# Side-chain swaps in a minibinder against a DUF4365 protein

The surface covered by this 65-residue minibinder belonged to a DUF4365 domain-containing protein from Flavobacterium. It was a patchwork of loops, strands and a stretch of helix, where aromatic rings lay among charged and polar side chains.

Target sequence: MNEIHLIKKIQLGKNSFPAENFYSKLNFSFYCGNGGIKHEVILSFETSVFLKDLIENGQITIETLAKHQVSKLENLKNDANLFFYRYQLLHPKECNNTYLIIFHIDEYREYWSFFIYGIFEIEPLTNIKTLHKNSL

Starting binder sequence: MRELRAFMRELGIDEATADRIVKLFEKNPDADNYQIARAKSGLSEDQFVFLWRVFRHERRRLRRQ

Structure prediction before any mutation:
């Protein structure tokens, strides 16, 4: 079974970032654990995939996502809402950890933004073969 | 409708079907014909709701110009 196990949620000081449009790229950074090594990643529509794909493949459940405060369970149960969540995997050069980054790019009253629902250190995946346009 | 087409492509919808769906949405841009657009689209209910929302957001943005 190629289930994803969330080990640790990275604490973020800020989870919303301005964007010019849907195709914008965000050069985002965060620190390992308690201010450890700095990691950088480029987030975008083109480098990400539907979060729903992980759920449909049986690799993670909406209950697990709600437990780890990605969103409220009722939001995740609505499949049309679920299509708006995107994910990227990050394998940083600076360490051996793998991170799951869950976000979306959306417009509110003429202002586009990236909104990061969570960044999670995960156990290594044995068989994830989804689109990998992450990190570089 | 670049955003709408990008999502349809990711969902595996071929270009001819995507063209038909875009035209269907453009002919029925308001909620009054929602059920007709849904039925004629051939999309699953969840795909339709998602893509319809994408269409409405993109249409609103383009009309603000």
């Amino acid at each position: 079974m190629n289930e994803i196990h969330l080990i640790k949620k990275i604490q973020l000081g800020k989870n919303s970032f301005p964007a010019e449009n849907f195709y914008s790229k965000l050069n985002f950074s965060f620190y390992c654990g308690n201010g450890g090594i700095k990691h950088e990643v480029i987030l975008s529509f083109e480098t990400s995939v539907f979060l729903k794909d992980l759920i449909e493949n049986g690799q993670i459940t909406i209950e697990t996502l709600a437990k780890h405060q990605v969103s409220k369970l009722e939001n995740l149960k609505n499949d049309a809402n679920l299509f708006f969540y995107r994910y990227q995997l990050l394998h940083p050069k600076e360490c051996n950890n793998t991170y799951l980054i869950i976000f979306h790019i959306d417009e509110y009253r003429e202002y586009w933004s990236f909104f990061i629902y969570g960044i999670f250190e995960i156990e290594p995946l044995t068989n994830i073969k989804t689109l990998h346009k992450n990190s570089l | 409708m670049r955003e709408l087409r990008a999502f349809m492509r990711e969902l595996g919808i071929d270009e001819a079907t995507a063209d038909r769906i875009v035209k269907l949405f453009e002919k029925n841009p308001d909620a009054d014909n929602y059920q007709i657009a849904r039925a004629k689209s051939g999309l699953s209910e969840d795909q339709f709701v998602f893509l319809w929302r994408v269409f409405r957001h993109e249409r609103r943005r383009l009309r603000r110009q």

The binder met this surface with two helices. Helix 1 lay against the target loops bearing Phe22, Tyr23, Phe45 and Phe50, while helix 4 ran past target Phe83 and Phe84 toward Glu107 and Glu110. All structures and binding outcomes here were computed, not measured. Each mutant was built on, and compared with, the best design so far, called the incumbent.

## Glu3→Met and Arg9→Lys

The mutant with Glu3→Met and Arg9→Lys looked, in prediction, like a better binder than the starting design and became the incumbent. In helix 1, Glu3 had rested against target Phe22 and Trp112, whereas Met3 lay against Phe22 and Tyr23. Binder position 9 had no steady partner either way. Across the interface, binder Asp46 left the like-charged target Asp79 for Asn81 and Phe83. Methionine plausibly suited aromatic neighbours better than a carboxylate did, though the two swaps were not separated.

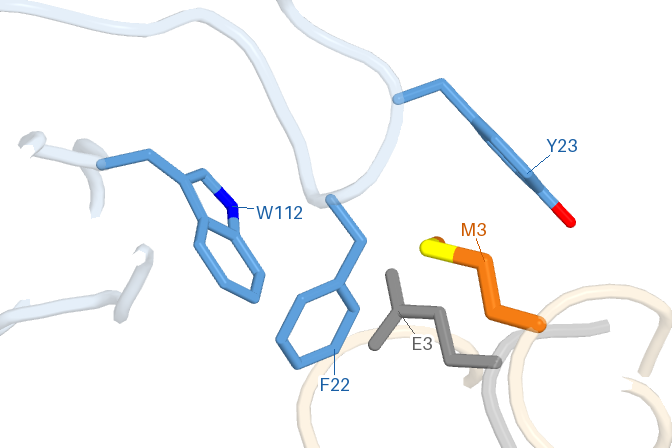
Glu3→Met, with the old side chain gray, the new one orange, and target Phe22, Tyr23 and Trp112 blue. In every panel, a dashed line is a polar contact in that particular model; the text follows the consensus of the predictions, so the two can differ.

## Asp46→Ser

Asp46→Ser was expected to weaken binding and was dropped. In helix 4, Asp46 had made a backbone hydrogen bond with target Asn81 and leaned on Phe83. Serine touched target Asp79 instead, and binder Arg53 lost its salt bridge to target Asp106. The smaller side chain may have seated the helix less well.

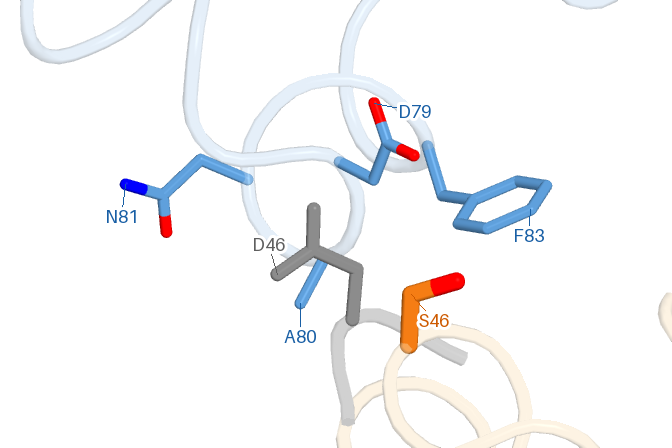
Asp46→Ser beside target Asp79, Ala80, Asn81 and Phe83.

## Asp46→Thr

The predicted affinity with Asp46→Thr trailed the incumbent's by a wide margin. Threonine touched target Asp79 and Phe83, but the bond to Asn81 vanished and the binder shifted. Its branched side chain, often awkward in a helix, may have added to the cost.

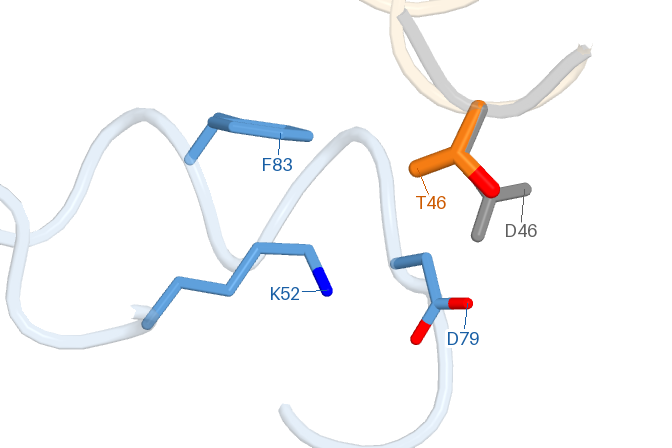
Asp46→Thr near target Lys52, Asp79 and Phe83, with the old binder laid onto the new pose.

## Asp46→Asn

Asp46→Asn greatly weakened modelled binding. Asparagine, similar in shape but neutral, hydrogen-bonded to target Asp79 and gave up Asn81 and Phe83. All three replacements had traded Asn81 for Asp79, suggesting that aspartate helped hold the more favorable arrangement. Asp46 stayed.

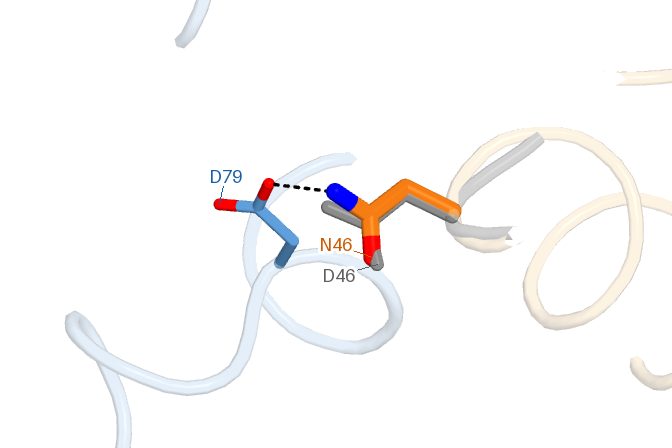
Asp46→Asn near target Asp79, with the old binder laid onto the new pose.

## Arg2→Glu and Ala6→Gly

The mutant with Arg2→Glu and Ala6→Gly looked like neither a better nor a worse binder in prediction, so the incumbent stood. Binder position 2 only grazed target Tyr23 with either charge. Glycine lost alanine's contact with target Phe45, hinting that this single methyl group had contributed little.

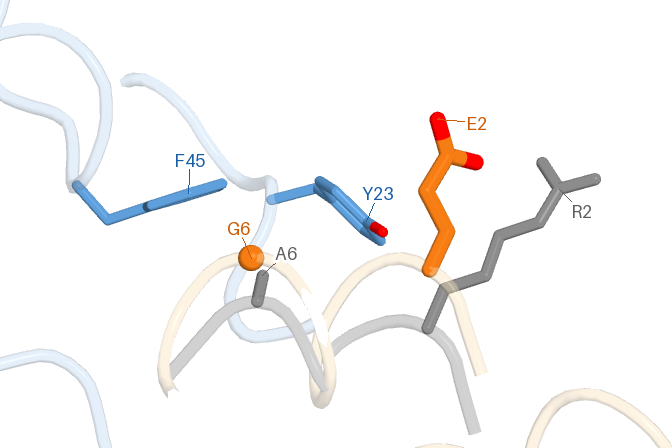
Arg2→Glu and Ala6→Gly with target Tyr23 and Phe45.

## Arg53→Ile and Val54→Pro

Arg53→Ile with Val54→Pro was expected to weaken binding severely. In helix 4, Arg53 had lain against target Phe84 and paired with Asp106, while Val54 touched target Phe22. The mutant could not be placed reliably on the target. Isoleucine cannot form a salt bridge and proline disrupts helices, so either swap could have been responsible.

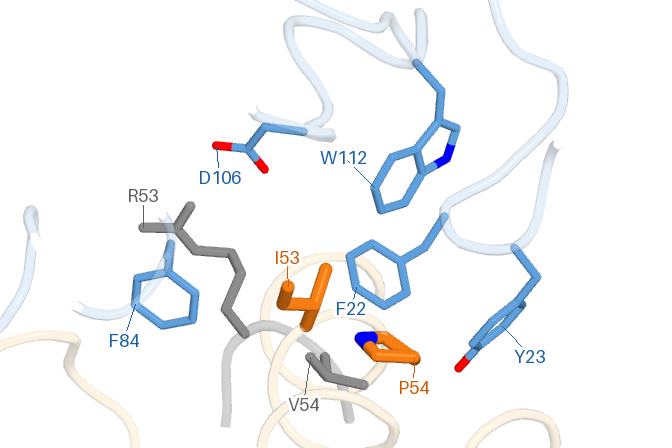
Arg53→Ile and Val54→Pro with target Phe22, Tyr23, Phe84, Asp106 and Trp112.

## Met3→Lys and Glu10→Met

With Met3→Lys and Glu10→Met, computed affinity fell far below the incumbent's, and the binder's position became uncertain. Glu10, in helix 1, had rested on target Phe50, hydrogen-bonded to its backbone and formed a salt bridge with target Arg86. Methionine could replace neither polar link, while lysine put a charge at a position that had faced aromatic rings. Both may have hurt.

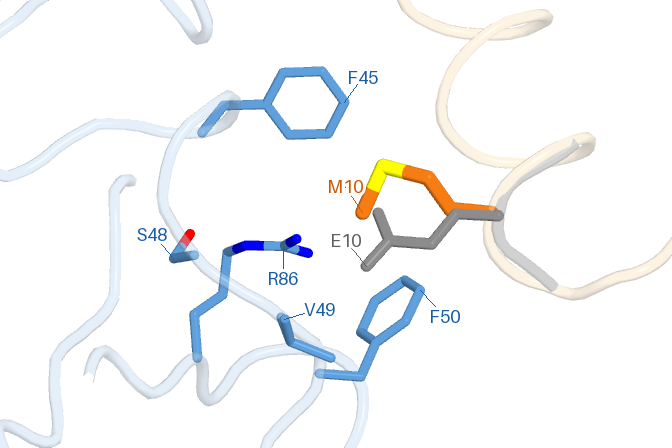
Glu10→Met laid onto the earlier design's pose, with target Phe45, Ser48, Val49, Phe50 and Arg86.

## Met3→Glu and Gln35→Glu

Met3→Glu with Gln35→Glu sharply weakened predicted binding. Glu3 still touched target Phe22 and Tyr23 and even added a backbone hydrogen bond with Tyr23. Position 35, in helix 3, had no lasting target contact before or after. However, binder Asp46 slipped from target Asn81 and Phe83 back toward Asp79, where repulsion may have outweighed the new bond.

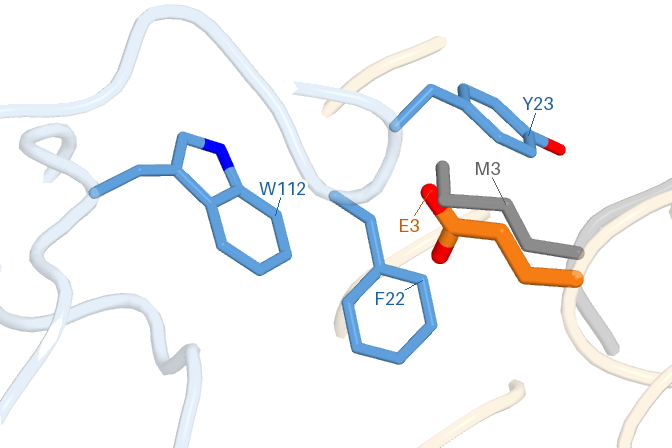
Met3→Glu beside target Phe22, Tyr23 and Trp112.

## Glu10→Met

The mutant with Glu10→Met alone looked like a far worse binder in prediction, and no trustworthy complex emerged. This swap was therefore damaging even without Lys3. The likely reason was that one carboxylate had served both target Arg86 and the backbone of target Phe50, a job a nonpolar side chain could not do.

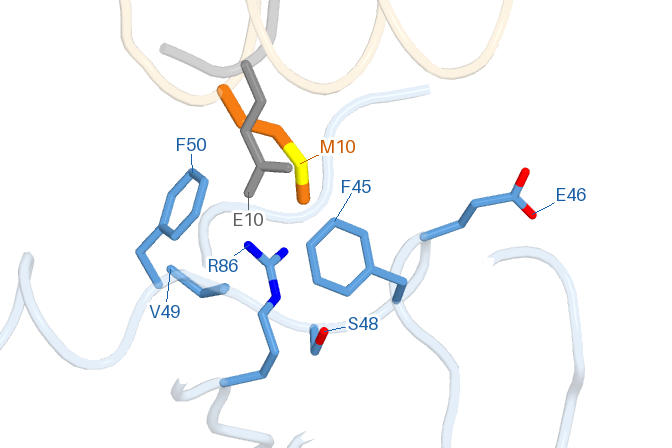
Glu10→Met with target Phe45, Glu46, Ser48, Val49, Phe50 and Arg86.

## Met3→Gln

Met3→Gln was expected to weaken binding greatly. Like glutamate, glutamine kept target Phe22 and Tyr23 and gained a backbone hydrogen bond with Tyr23, while binder Asp46 again moved toward target Asp79. Since glutamine is neutral, charge alone could not explain the pattern. Methionine's nonpolar character seemed to matter.

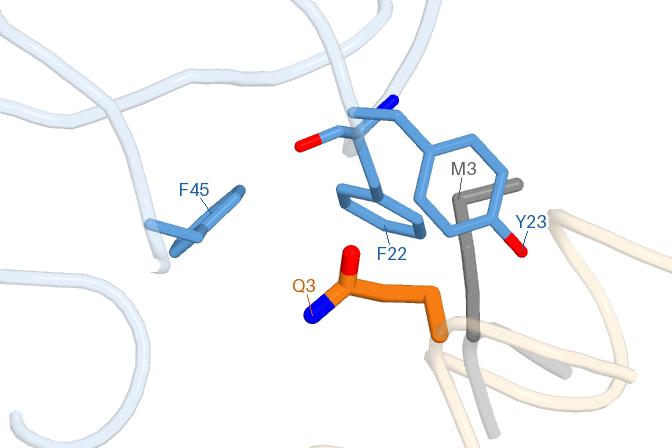
Met3→Gln beside target Phe22, Tyr23 and Phe45.

## Arg2→Ala and Phe50→Asn

The modelled affinity with Arg2→Ala and Phe50→Asn lagged far behind the incumbent's, with no dependable placement of the binder. Binder Phe50, in helix 4, had nestled among target Phe50, Phe83 and Phe84, whereas Arg2 merely brushed target Tyr23. Exchanging that ring for a small amide was the likelier cause, though it was not tested alone.

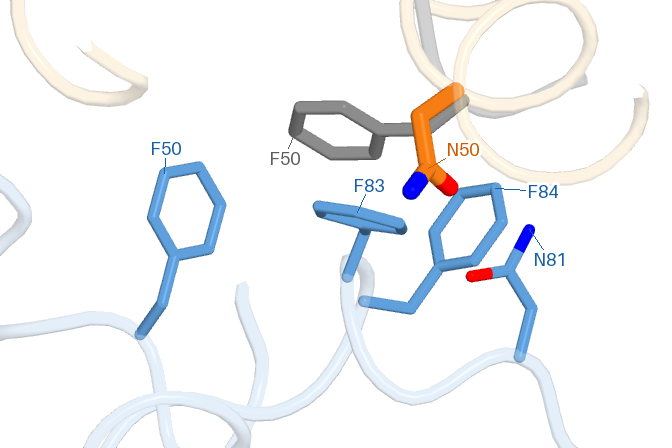
Phe50→Asn laid onto the earlier design's pose, with target Phe50, Asn81, Phe83 and Phe84.

## Phe7→Leu and Glu10→Leu

Phe7→Leu with Glu10→Leu severely weakened computed binding and left the arrangement of the complex in doubt. Binder Phe7 had pressed against target Phe45 and Phe50. Leucine at position 10, like methionine, lacked the carboxylate, which could have explained the whole loss. The cost of shrinking Phe7 remained unknown.

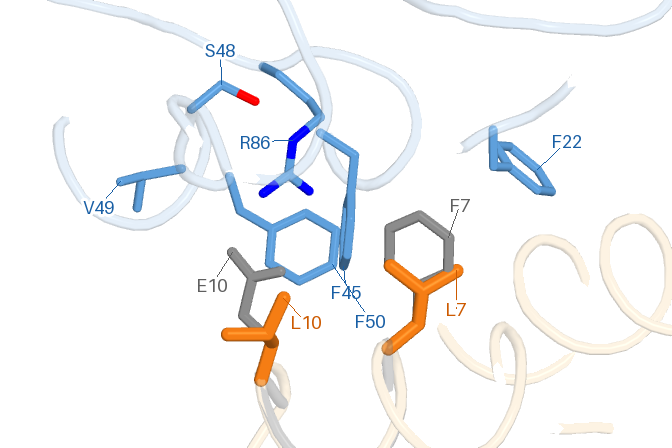
Glu10→Leu and Phe7→Leu laid onto the earlier design's pose, near target Phe22, Phe45, Phe50 and Arg86.

## Ala6→Phe

The Ala6→Phe mutant looked like a better binder in prediction and became the incumbent. Alanine had reached only target Phe45, but phenylalanine extended from helix 1 to Phe22, Phe45 and Glu46. Nearby, binder Met3 exchanged target Tyr23 for Trp112, and binder Arg2 gained a hydrogen bond to Tyr23. The ring probably covered aromatic surface that both alanine and glycine had been too small to use.

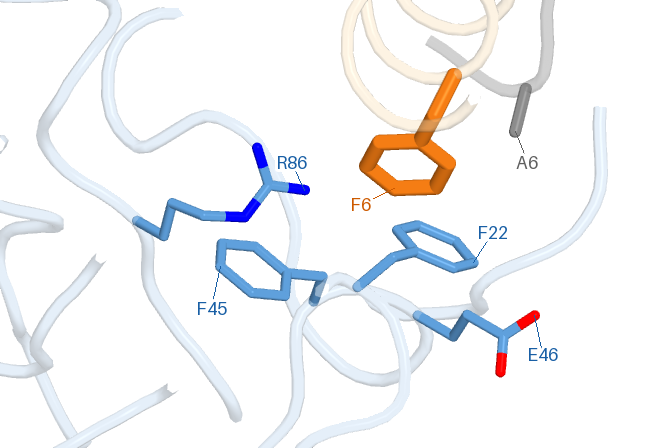
Ala6→Phe with target Phe22, Phe45, Glu46 and Arg86.

## Met3→Glu and Lys9→Arg

Met3→Glu with Lys9→Arg, which restored two starting residues, was expected to weaken binding greatly. Met3 had touched target Phe22, Phe45 and Trp112. Glutamate hydrogen-bonded to Trp112 and the backbone of Phe22 but lost Phe45, and binder Glu10 lost its bond to the backbone of target Phe50. Position 9 again had no steady partner, so a polar residue at position 3 was the likelier problem.

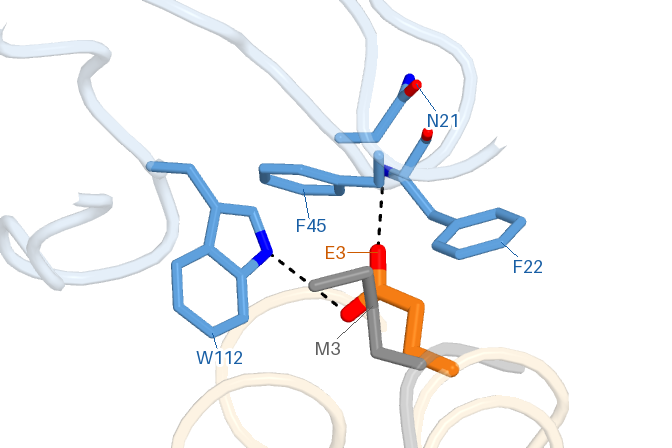
Met3→Glu beside target Asn21, Phe22, Phe45 and Trp112.

## Leu11→Val and Arg53→Lys

The predicted affinity with Leu11→Val and Arg53→Lys exceeded the incumbent's, and both swaps were carried forward. In helix 1, valine kept leucine's contacts with target Phe50 and Phe83. In helix 4, lysine stayed against target Phe84 but formed its salt bridge with Asp106, whereas arginine had by then paired with Glu107. The shorter cation may have fitted better, although neither swap could be credited alone.

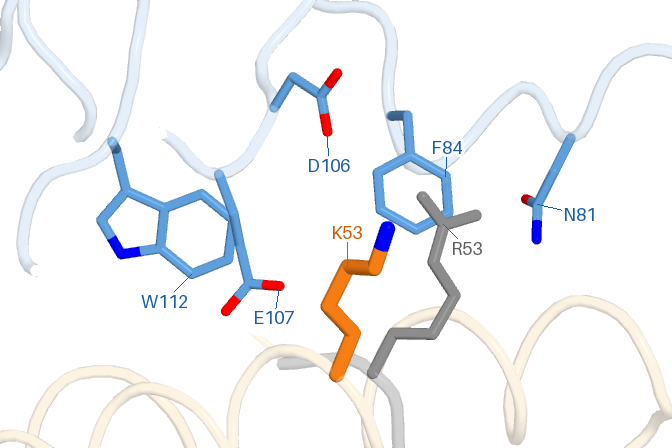
Arg53→Lys with target Asn81, Phe84, Asp106, Glu107 and Trp112.

## Phe50→Met and Arg64→Lys

Phe50→Met with Arg64→Lys drastically weakened modelled binding, and no convincing complex was found. Binder Phe50 had sat among target Phe50, Phe83, Phe84 and Ile105, while Arg64, at the end of helix 4, paired with target Glu110. Lysine preserved that positive charge, so suspicion fell on flexible methionine as a poor substitute for a flat ring.

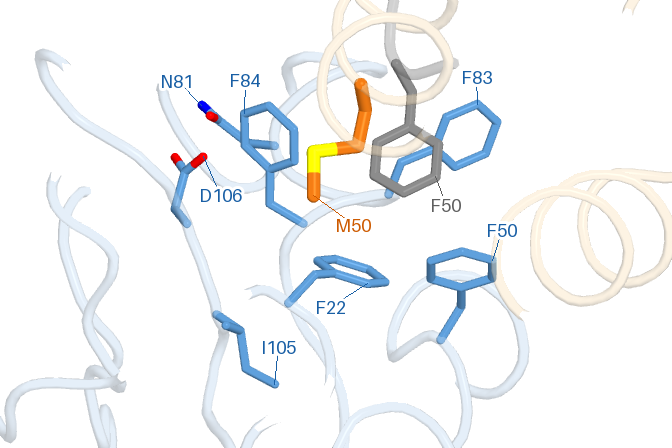
Phe50→Met amid target Phe50, Phe83, Phe84 and Ile105.

## Arg2→Glu

The Arg2→Glu mutant looked about equal to the incumbent in predicted binding and was not kept. Like arginine, glutamate touched and hydrogen-bonded to target Tyr23. A tyrosine can both donate and accept hydrogen bonds, which may explain why this end of helix 1 tolerated either charge.

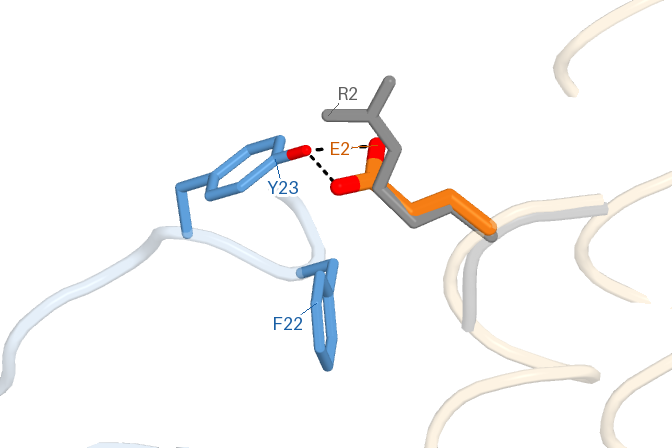
Arg2→Glu beside target Phe22 and Tyr23.

## Phe50→Ala and Arg60→Leu

Phe50→Ala with Arg60→Leu was expected to weaken binding severely, and the binder could not be positioned with confidence. Alanine removed the ring that had filled the target's phenylalanine cluster, and leucine removed the helix 4 charge that had paired with target Glu107. Both losses may have counted, though the result echoed the other mutants lacking binder Phe50.

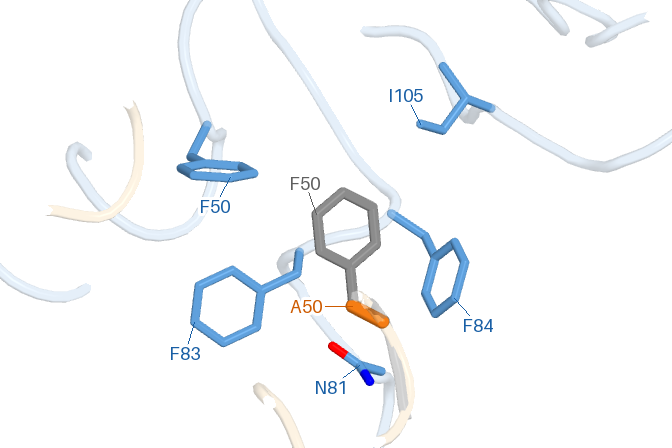
Phe50→Ala laid onto the earlier design's pose, with target Phe50, Asn81, Phe83, Phe84 and Ile105.

## The final design

The best design carried Glu3→Met, Ala6→Phe, Arg9→Lys, Leu11→Val and Arg53→Lys. It was predicted to bind far better than the start, through a confidently modelled interface.

Final binder sequence: MRMLRFFMKEVGIDEATADRIVKLFEKNPDADNYQIARAKSGLSEDQFVFLWKVFRHERRRLRRQ

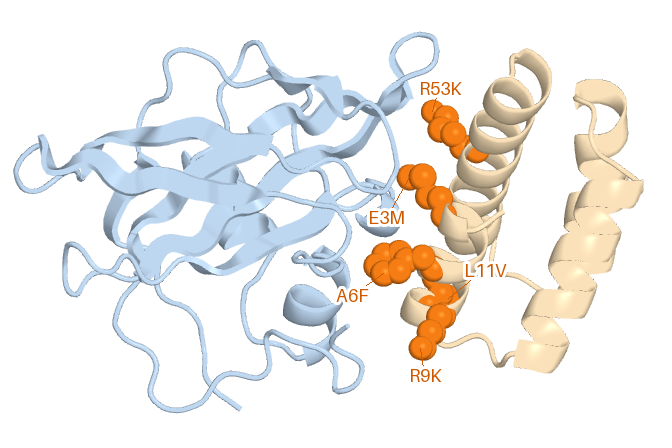
The final complex, with the target pale blue, the binder pale orange and side chains that differ from the start as orange spheres.

## What this target wanted from a binder

The predictions favored nonpolar cover for the target's aromatic rings. In helix 1, that meant Met3 and Phe6 against target Phe22 and Phe45, with Phe7 and Val11 continuing the stripe. In helix 4, it apparently meant a ring at position 50, although that residue was never swapped alone.

They also favored specific polar partners: binder Glu10 for target Arg86 and the Phe50 backbone, binder Asp46 for target Asn81, and probably a cation at position 53 near target Asp106. Binder His57, Arg60, Arg61 and Arg64 added polar links around target Glu107 and Glu110, whose separate worth was untested. Position 2 accepted either charge.

The predictions disfavored polar residues at position 3, even with added hydrogen bonds, and loss of the carboxylate at position 10 or 46. On the less direct evidence of paired swaps, they also argued against replacing binder Phe50 or putting proline within helix 4.